User: The target is the respiratory nitrate reductase delta subunit from Bacillaceae.

Target sequence: MNNTDSQLTFQICSYLLNYPDQEFMDSLPEVLEEIGSIQSSETKQELQKYCEKAKKQSLSKLVTTYINTFDFGKKTNLYLTYMSNGEQRERGMELLFLKNFYKLHGFDVTDKELPDYLPIMLEFAGQVDEAAMKTIFERYLSNIEEVSKNLDSGKNLYGHIIKAILLELGKAGITNTRQRSEAL

Starting minibinder: QELSPAESKESLIEKYARLNSERLAKQADGEPPLVPAGEREDPPDEGLSEEERLRRLDRTMRRRGR

Reply: All structures and outcomes here are computed predictions, untested by experiment.

User: What happens on swapping the binder's lysine 15 to histidine and arginine 66 to glutamate?

Reply: The mutant is predicted to be neutral, so the parent, the best design so far, stays. In the first helix, His15 gives up lysine's salt bridges to target Glu30 and Glu34. At the tail, Glu66 loses arginine's hydrogen bond to target Tyr79. These exposed links seem dispensable here.

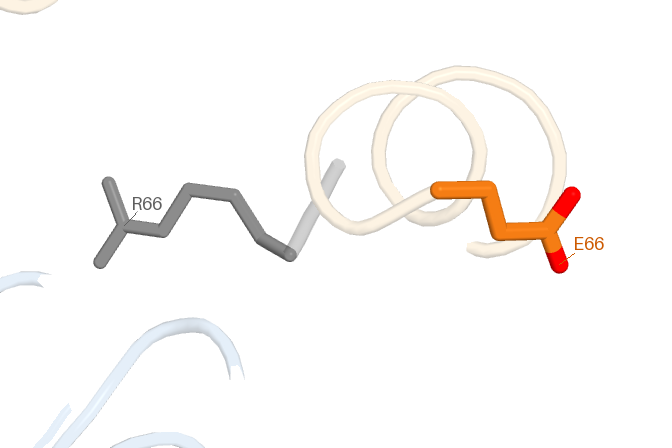
Arginine 66 to glutamate, with the old binder overlaid on the new pose and the old side chain gray, the new orange and target residues blue, though none is near enough to appear. Each close-up shows one of several predicted models, with close polar atoms joined by dashes; only those that persist from model to model count as bonds in the text.

User: And asparagine 20 to glutamine with proline 33 to leucine?

Reply: The modelled interaction gets weaker, and the parent stands. Asn20, in the first helix, hydrogen-bonds to target Gln11 and Tyr15, whereas the longer glutamine bonds to target Ser14 and Asn18. Loop residue Leu33 keeps proline's backbone bond to target Thr110 but lacks its rigidity. Either swap could be responsible.

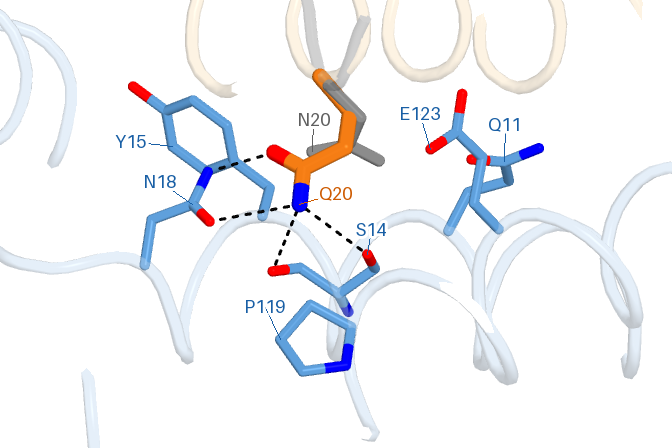
Asparagine 20 to glutamine, near target Gln11, Ser14, Tyr15 and Asn18.

User: What about alanine 37 to lysine and glutamate 41 to valine?

Reply: Predicted affinity holds level, and neither is kept. Both lie in a loop. Lys37 retains alanine's backbone bond to target Gly106 and additionally reaches target Lys103 and Asp108, to no evident benefit. Position 41 has no lasting contact either way.

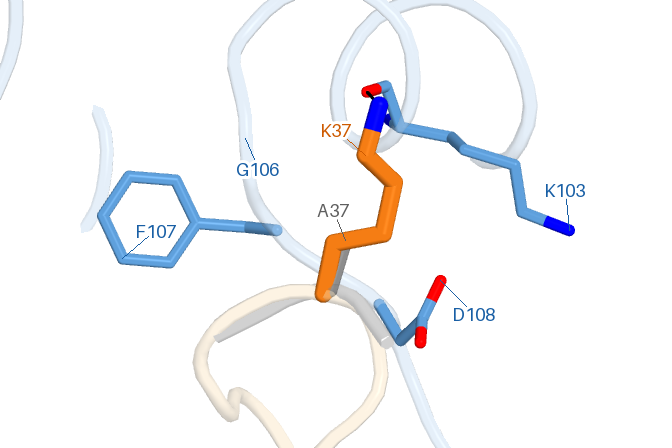
Alanine 37 to lysine, beside target Lys103, Gly106, Phe107 and Asp108.

User: Leucine 12 to arginine and glutamine 27 to arginine?

Reply: Predicted affinity rises, making this the parent. Both sit in the first helix. Arg12 rests on target Leu8 and Glu34 as leucine did. Arg27 keeps glutamine's hydrogen bond to target Tyr117, adds one to target Tyr79 and forms a salt bridge with target Glu113. That reach and charge plausibly help, though neither swap appears alone.

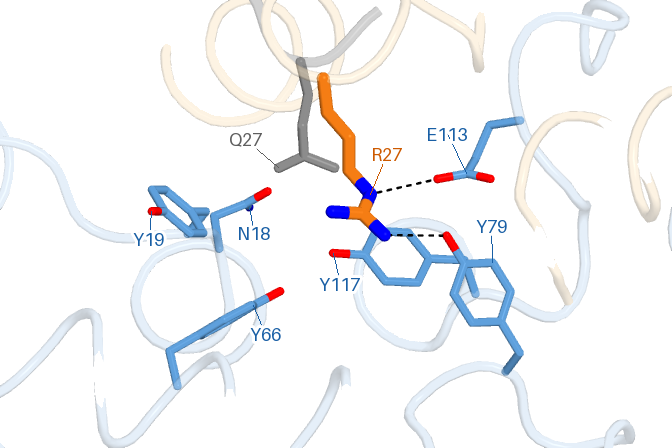
Glutamine 27 to arginine, among target Tyr79, Glu113 and Tyr117.

User: How do glutamate 31 to arginine and arginine 56 to tryptophan fare?

Reply: They are strongly disfavored by the calculation and dropped. The mutant cannot be placed reliably on the target. Loop residue Glu31 only grazes target Lys112 in the parent, and Arg56 in the second helix has no stable partner, so the contacts don't explain this.

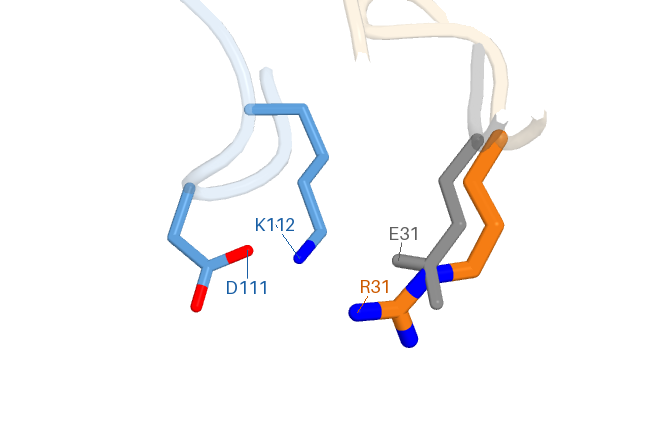
Glutamate 31 to arginine, near target Asp111 and Lys112.

User: Leucine 34 to lysine and arginine 53 to asparagine?

Reply: The modelled interaction gets much weaker, so the parent remains. Leu34, on the binder's strand, nestles against target Phe107, Ile120, Glu123 and Phe124, a largely nonpolar pocket that probably suits a charge poorly. Lys34 leaves it, and the binder shifts. In the second helix, Asn53 also loses arginine's contacts with target Leu96 and Asn100.

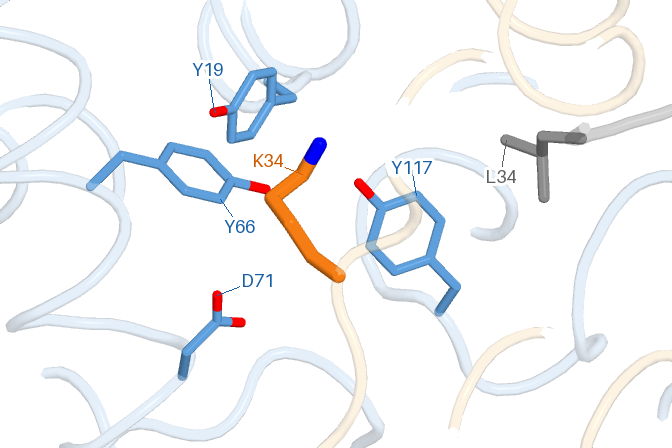
Leucine 34 to lysine, with the old binder overlaid on the new pose, near target Asp71 and Tyr117.

User: What of valine 35 to alanine, aspartate 58 to asparagine and arginine 64 to glutamate?

Reply: Predicted affinity falls sharply, and all are discarded. On the strand, Ala35 keeps the backbone bond to target Asp108 but loses valine's packing there. In the second helix, Asn58 gains a hydrogen bond to target Arg91 where aspartate had no steady partner, while Glu64 forfeits arginine's salt bridge to target Glu113. The lost packing and reversed charge are both suspects.

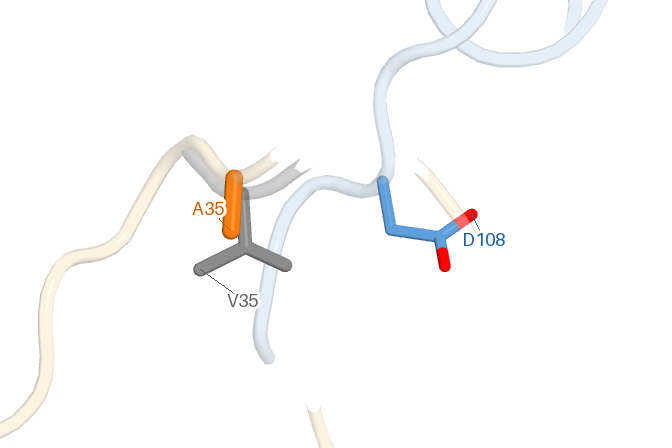
Valine 35 to alanine, against target Asp108.

User: Arginine 23 to isoleucine, proline 32 to threonine and proline 33 to tyrosine?

Reply: This mutant is far inferior by the score and is set aside. In the first helix, Ile23 cannot reproduce arginine's salt bridge to target Asp21 or its hydrogen bond to target Tyr19's backbone. Thr32 skims target Thr110 as proline did, and Tyr33 keeps the backbone bond to it, but removing both prolines may loosen the loop.

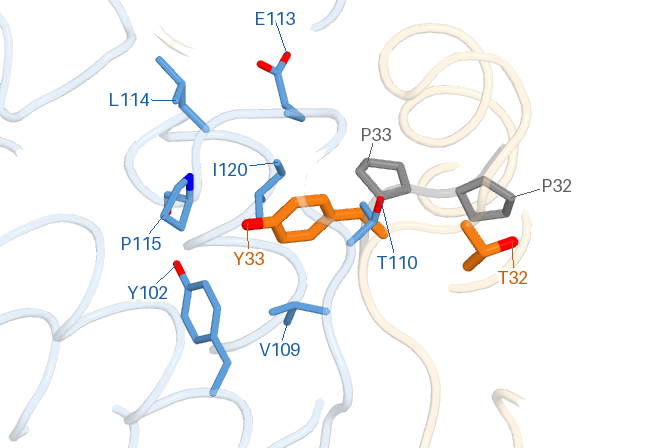
Proline 33 to tyrosine and proline 32 to threonine, near target Thr110, Glu113 and Ile120.

User: Glutamate 50 to isoleucine and arginine 53 to tyrosine?

Reply: The pair is favored by the calculation and becomes the parent. Both are in the second helix. Glu50 touched only target Met93, while Ile50 also covers target Arg89 and Gly92. Tyr53 gives up arginine's hydrogen bond to target Asn100 but lies across target Leu95, Leu96, Lys99 and Pro115. This greasy surface likely prefers nonpolar and aromatic side chains to charged ones.

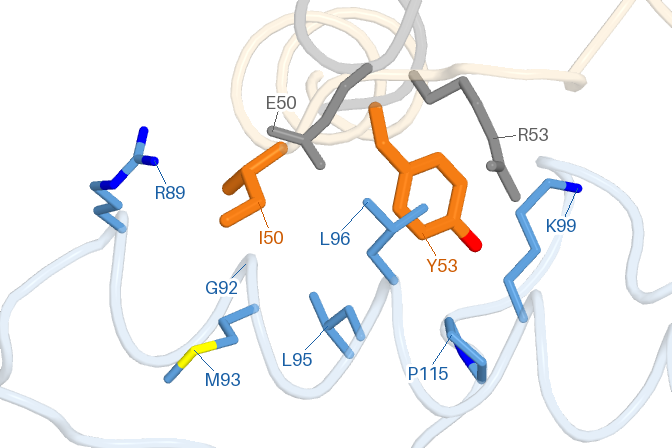
Arginine 53 to tyrosine and glutamate 50 to isoleucine, over target Gly92, Met93, Leu95, Leu96 and Pro115.

User: And leucine 19 to lysine with glutamate 22 to lysine?

Reply: The calculation has no real preference, so the parent stays. In the first helix, Lys19 leans on target Tyr15 as leucine did, presumably through its hydrocarbon stem. Neither residue at 22 engages the target steadily.

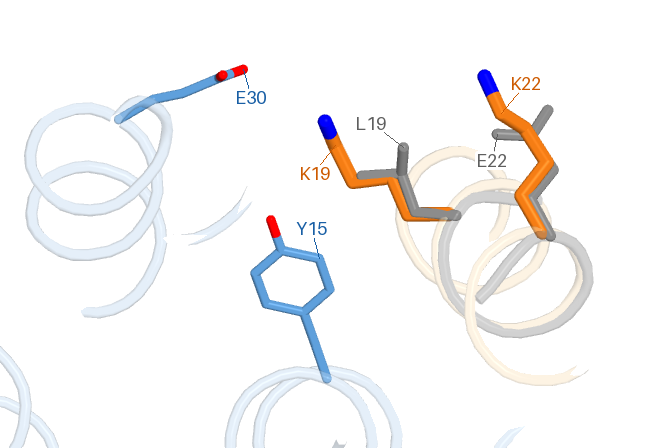
Leucine 19 to lysine and glutamate 22 to lysine, near target Tyr15 and Glu30.

User: Alanine 28 to tryptophan and isoleucine 50 to alanine?

Reply: These are predicted to be deleterious and are not kept. Loop residue Trp28 trades alanine's contact with target Lys112 for a hydrogen bond to target Glu113, and neighboring binder Asp29 loses its salt bridge to that lysine. Ala50 no longer reaches target Arg89. Added bulk at 28 or lost bulk at 50 could explain it.

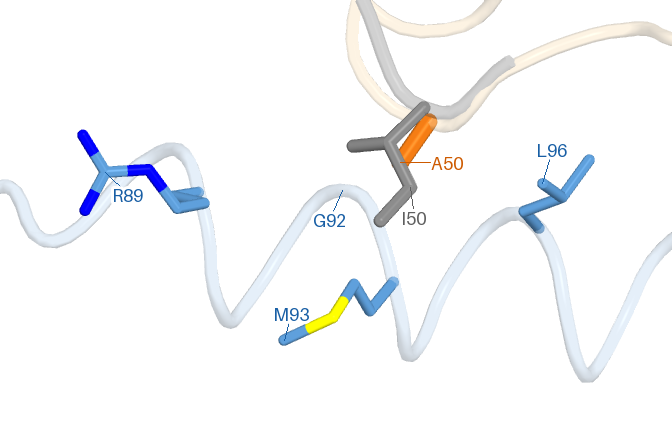
Isoleucine 50 to alanine, facing target Arg89, Gly92 and Met93.

User: How about leucine 48 to methionine and leucine 54 to glutamine?

Reply: Predicted affinity falls steeply, leaving the parent in place. Loop residue Leu48 rests on target Leu96 and Lys99, but methionine only brushes Leu96. In the second helix, Gln54 exchanges leucine's packing on target Gly92 for a hydrogen bond to target Gln88's backbone. That bond probably cannot repay the lost nonpolar cover.

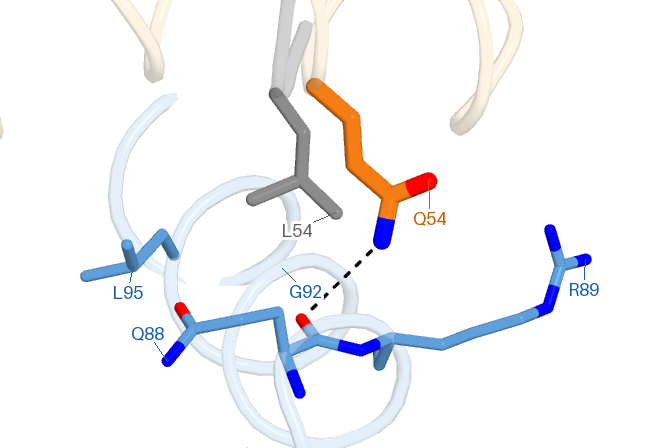
Leucine 54 to glutamine, near target Gln88 and Gly92.

User: Leucine 34 to phenylalanine and proline 36 to methionine?

Reply: The modelled interaction is essentially unchanged, and so is the parent. On the strand, Phe34 meets the same target residues as leucine: Tyr102, Phe107, Ile120, Glu123 and Phe124. Met36 settles on target Phe107, which proline hardly touched. The pocket apparently accepts a larger hydrophobic group.

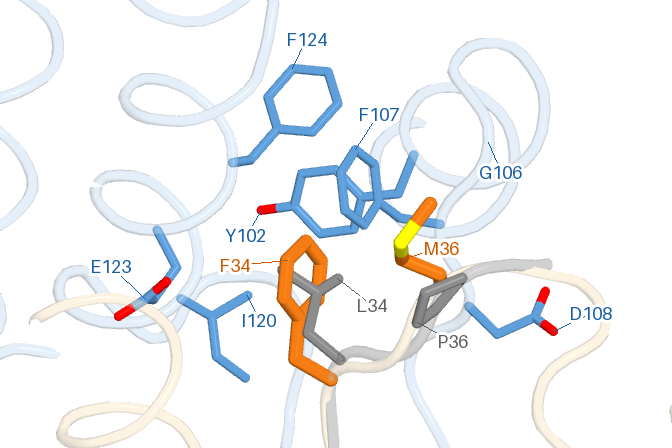
Leucine 34 to phenylalanine and proline 36 to methionine, by target Phe107, Ile120 and Phe124.

User: Isoleucine 50 to valine and arginine 63 to valine?

Reply: The score puts this about even with the parent, which stays. Val50 keeps isoleucine's contacts with target Arg89, Gly92 and Met93, so a smaller branched side chain seems sufficient. Further along the helix, Val63 loses arginine's hydrogen bond to target Lys112's backbone at no apparent cost.

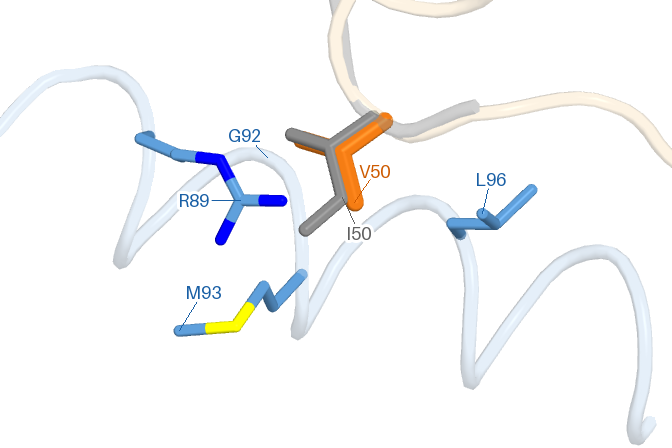
Isoleucine 50 to valine, facing target Arg89, Gly92 and Met93.

User: What about leucine 48 to phenylalanine and threonine 60 to arginine?

Reply: The mutant is heavily disfavored by the calculation and dropped. Phe48 loses leucine's hold on target Leu96 and Lys99, much as methionine did, hinting that shape matters here. In the second helix, Arg60 keeps threonine's hydrogen bond to target Asp111's backbone and its contact with target Leu114, but stops packing against target Glu113. Either may contribute.

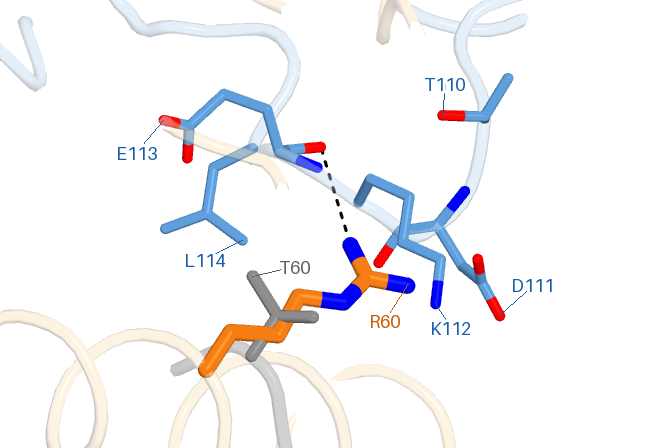
Threonine 60 to arginine, beside target Asp111, Glu113 and Leu114.

User: Lysine 15 to histidine, tyrosine 16 to valine and arginine 40 to asparagine?

Reply: The modelled interaction gets stronger, and this becomes the parent. His15 replaces lysine's salt bridges with packing on target Glu30 and Glu34 and a hydrogen bond to the former. Beside it, Val16 still meets target Leu8, Gln11 and Ile12 but loses tyrosine's hydrogen bond to target Glu34. In the loop, Arg40 merely rested on target Thr110, whereas Asn40 also hydrogen-bonds to target Asp108 and Val109's backbone. Those bonds may help, but no swap is isolated.

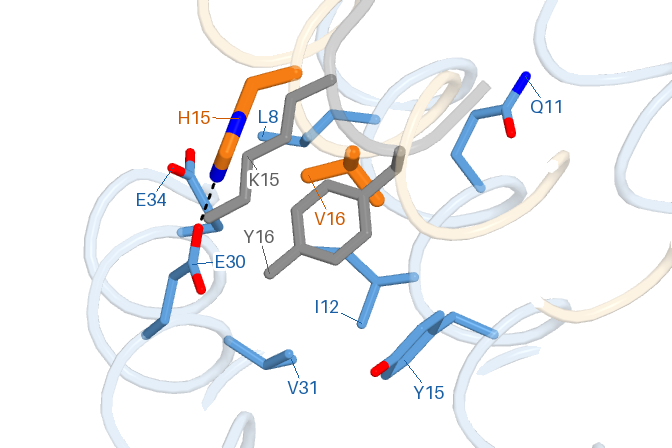
Tyrosine 16 to valine and lysine 15 to histidine, near target Leu8, Ile12, Glu30 and Glu34.

User: Tyrosine 53 to alanine and threonine 60 to glutamate?

Reply: This is predicted to be severely deleterious, so the parent holds. Ala53 touches only target Gly92, abandoning tyrosine's contacts with target Leu95, Leu96, Lys99 and Pro115. Glu60 loses threonine's bond to target Asp111's backbone and puts a negative charge near target Glu113. Both lost packing and repulsion are plausible causes.

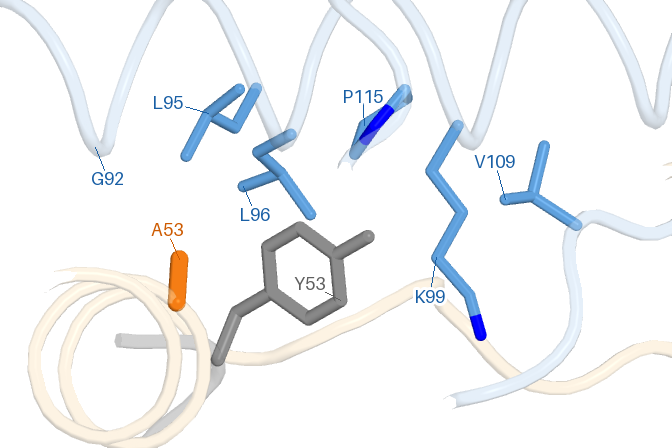
Tyrosine 53 to alanine, over target Gly92, Leu95, Leu96, Lys99 and Pro115.

User: Which design is best overall, and what does this target want?

Reply: The current parent is best, far superior to the start by the score and confidently modelled. It carries Arg12, His15, Val16, Arg27, Asn40, Ile50 and Tyr53.

Final sequence: QELSPAESKESRIEHVARLNSERLAKRADGEPPLVPAGENEDPPDEGLSIEEYLRRLDRTMRRRGR

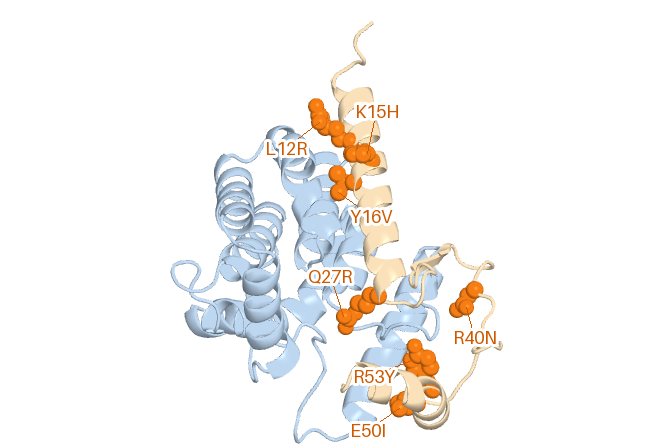
The final complex, with the target pale blue, the binder pale orange and side chains that differ from the start as orange spheres.

Since swaps come in groups, preferences at single positions are inferences. The predictions favor leucine or phenylalanine at binder position 34, filling the pocket around target Phe107, Ile120 and Phe124, with binder residues 33, 35 and 37 bonding backbone to backbone alongside. Over the target surface from Gly92 to Leu96, they favor isoleucine or valine at 50, tyrosine at 53 and leucine at 48 and 54.

Around these nonpolar anchors, the favored designs place binder Arg23 by target Asp21, binder Arg27 and Arg64 by target Glu113, and short polar residues at 20, 40 and 60. Binder positions 19, 22, 37, 41 and 63 look tolerant. The predictions argue against charge at 34, stripping 35, 50 or 53 down to alanine, replacing Pro33 or Leu48, and bringing acidic side chains near target Glu113.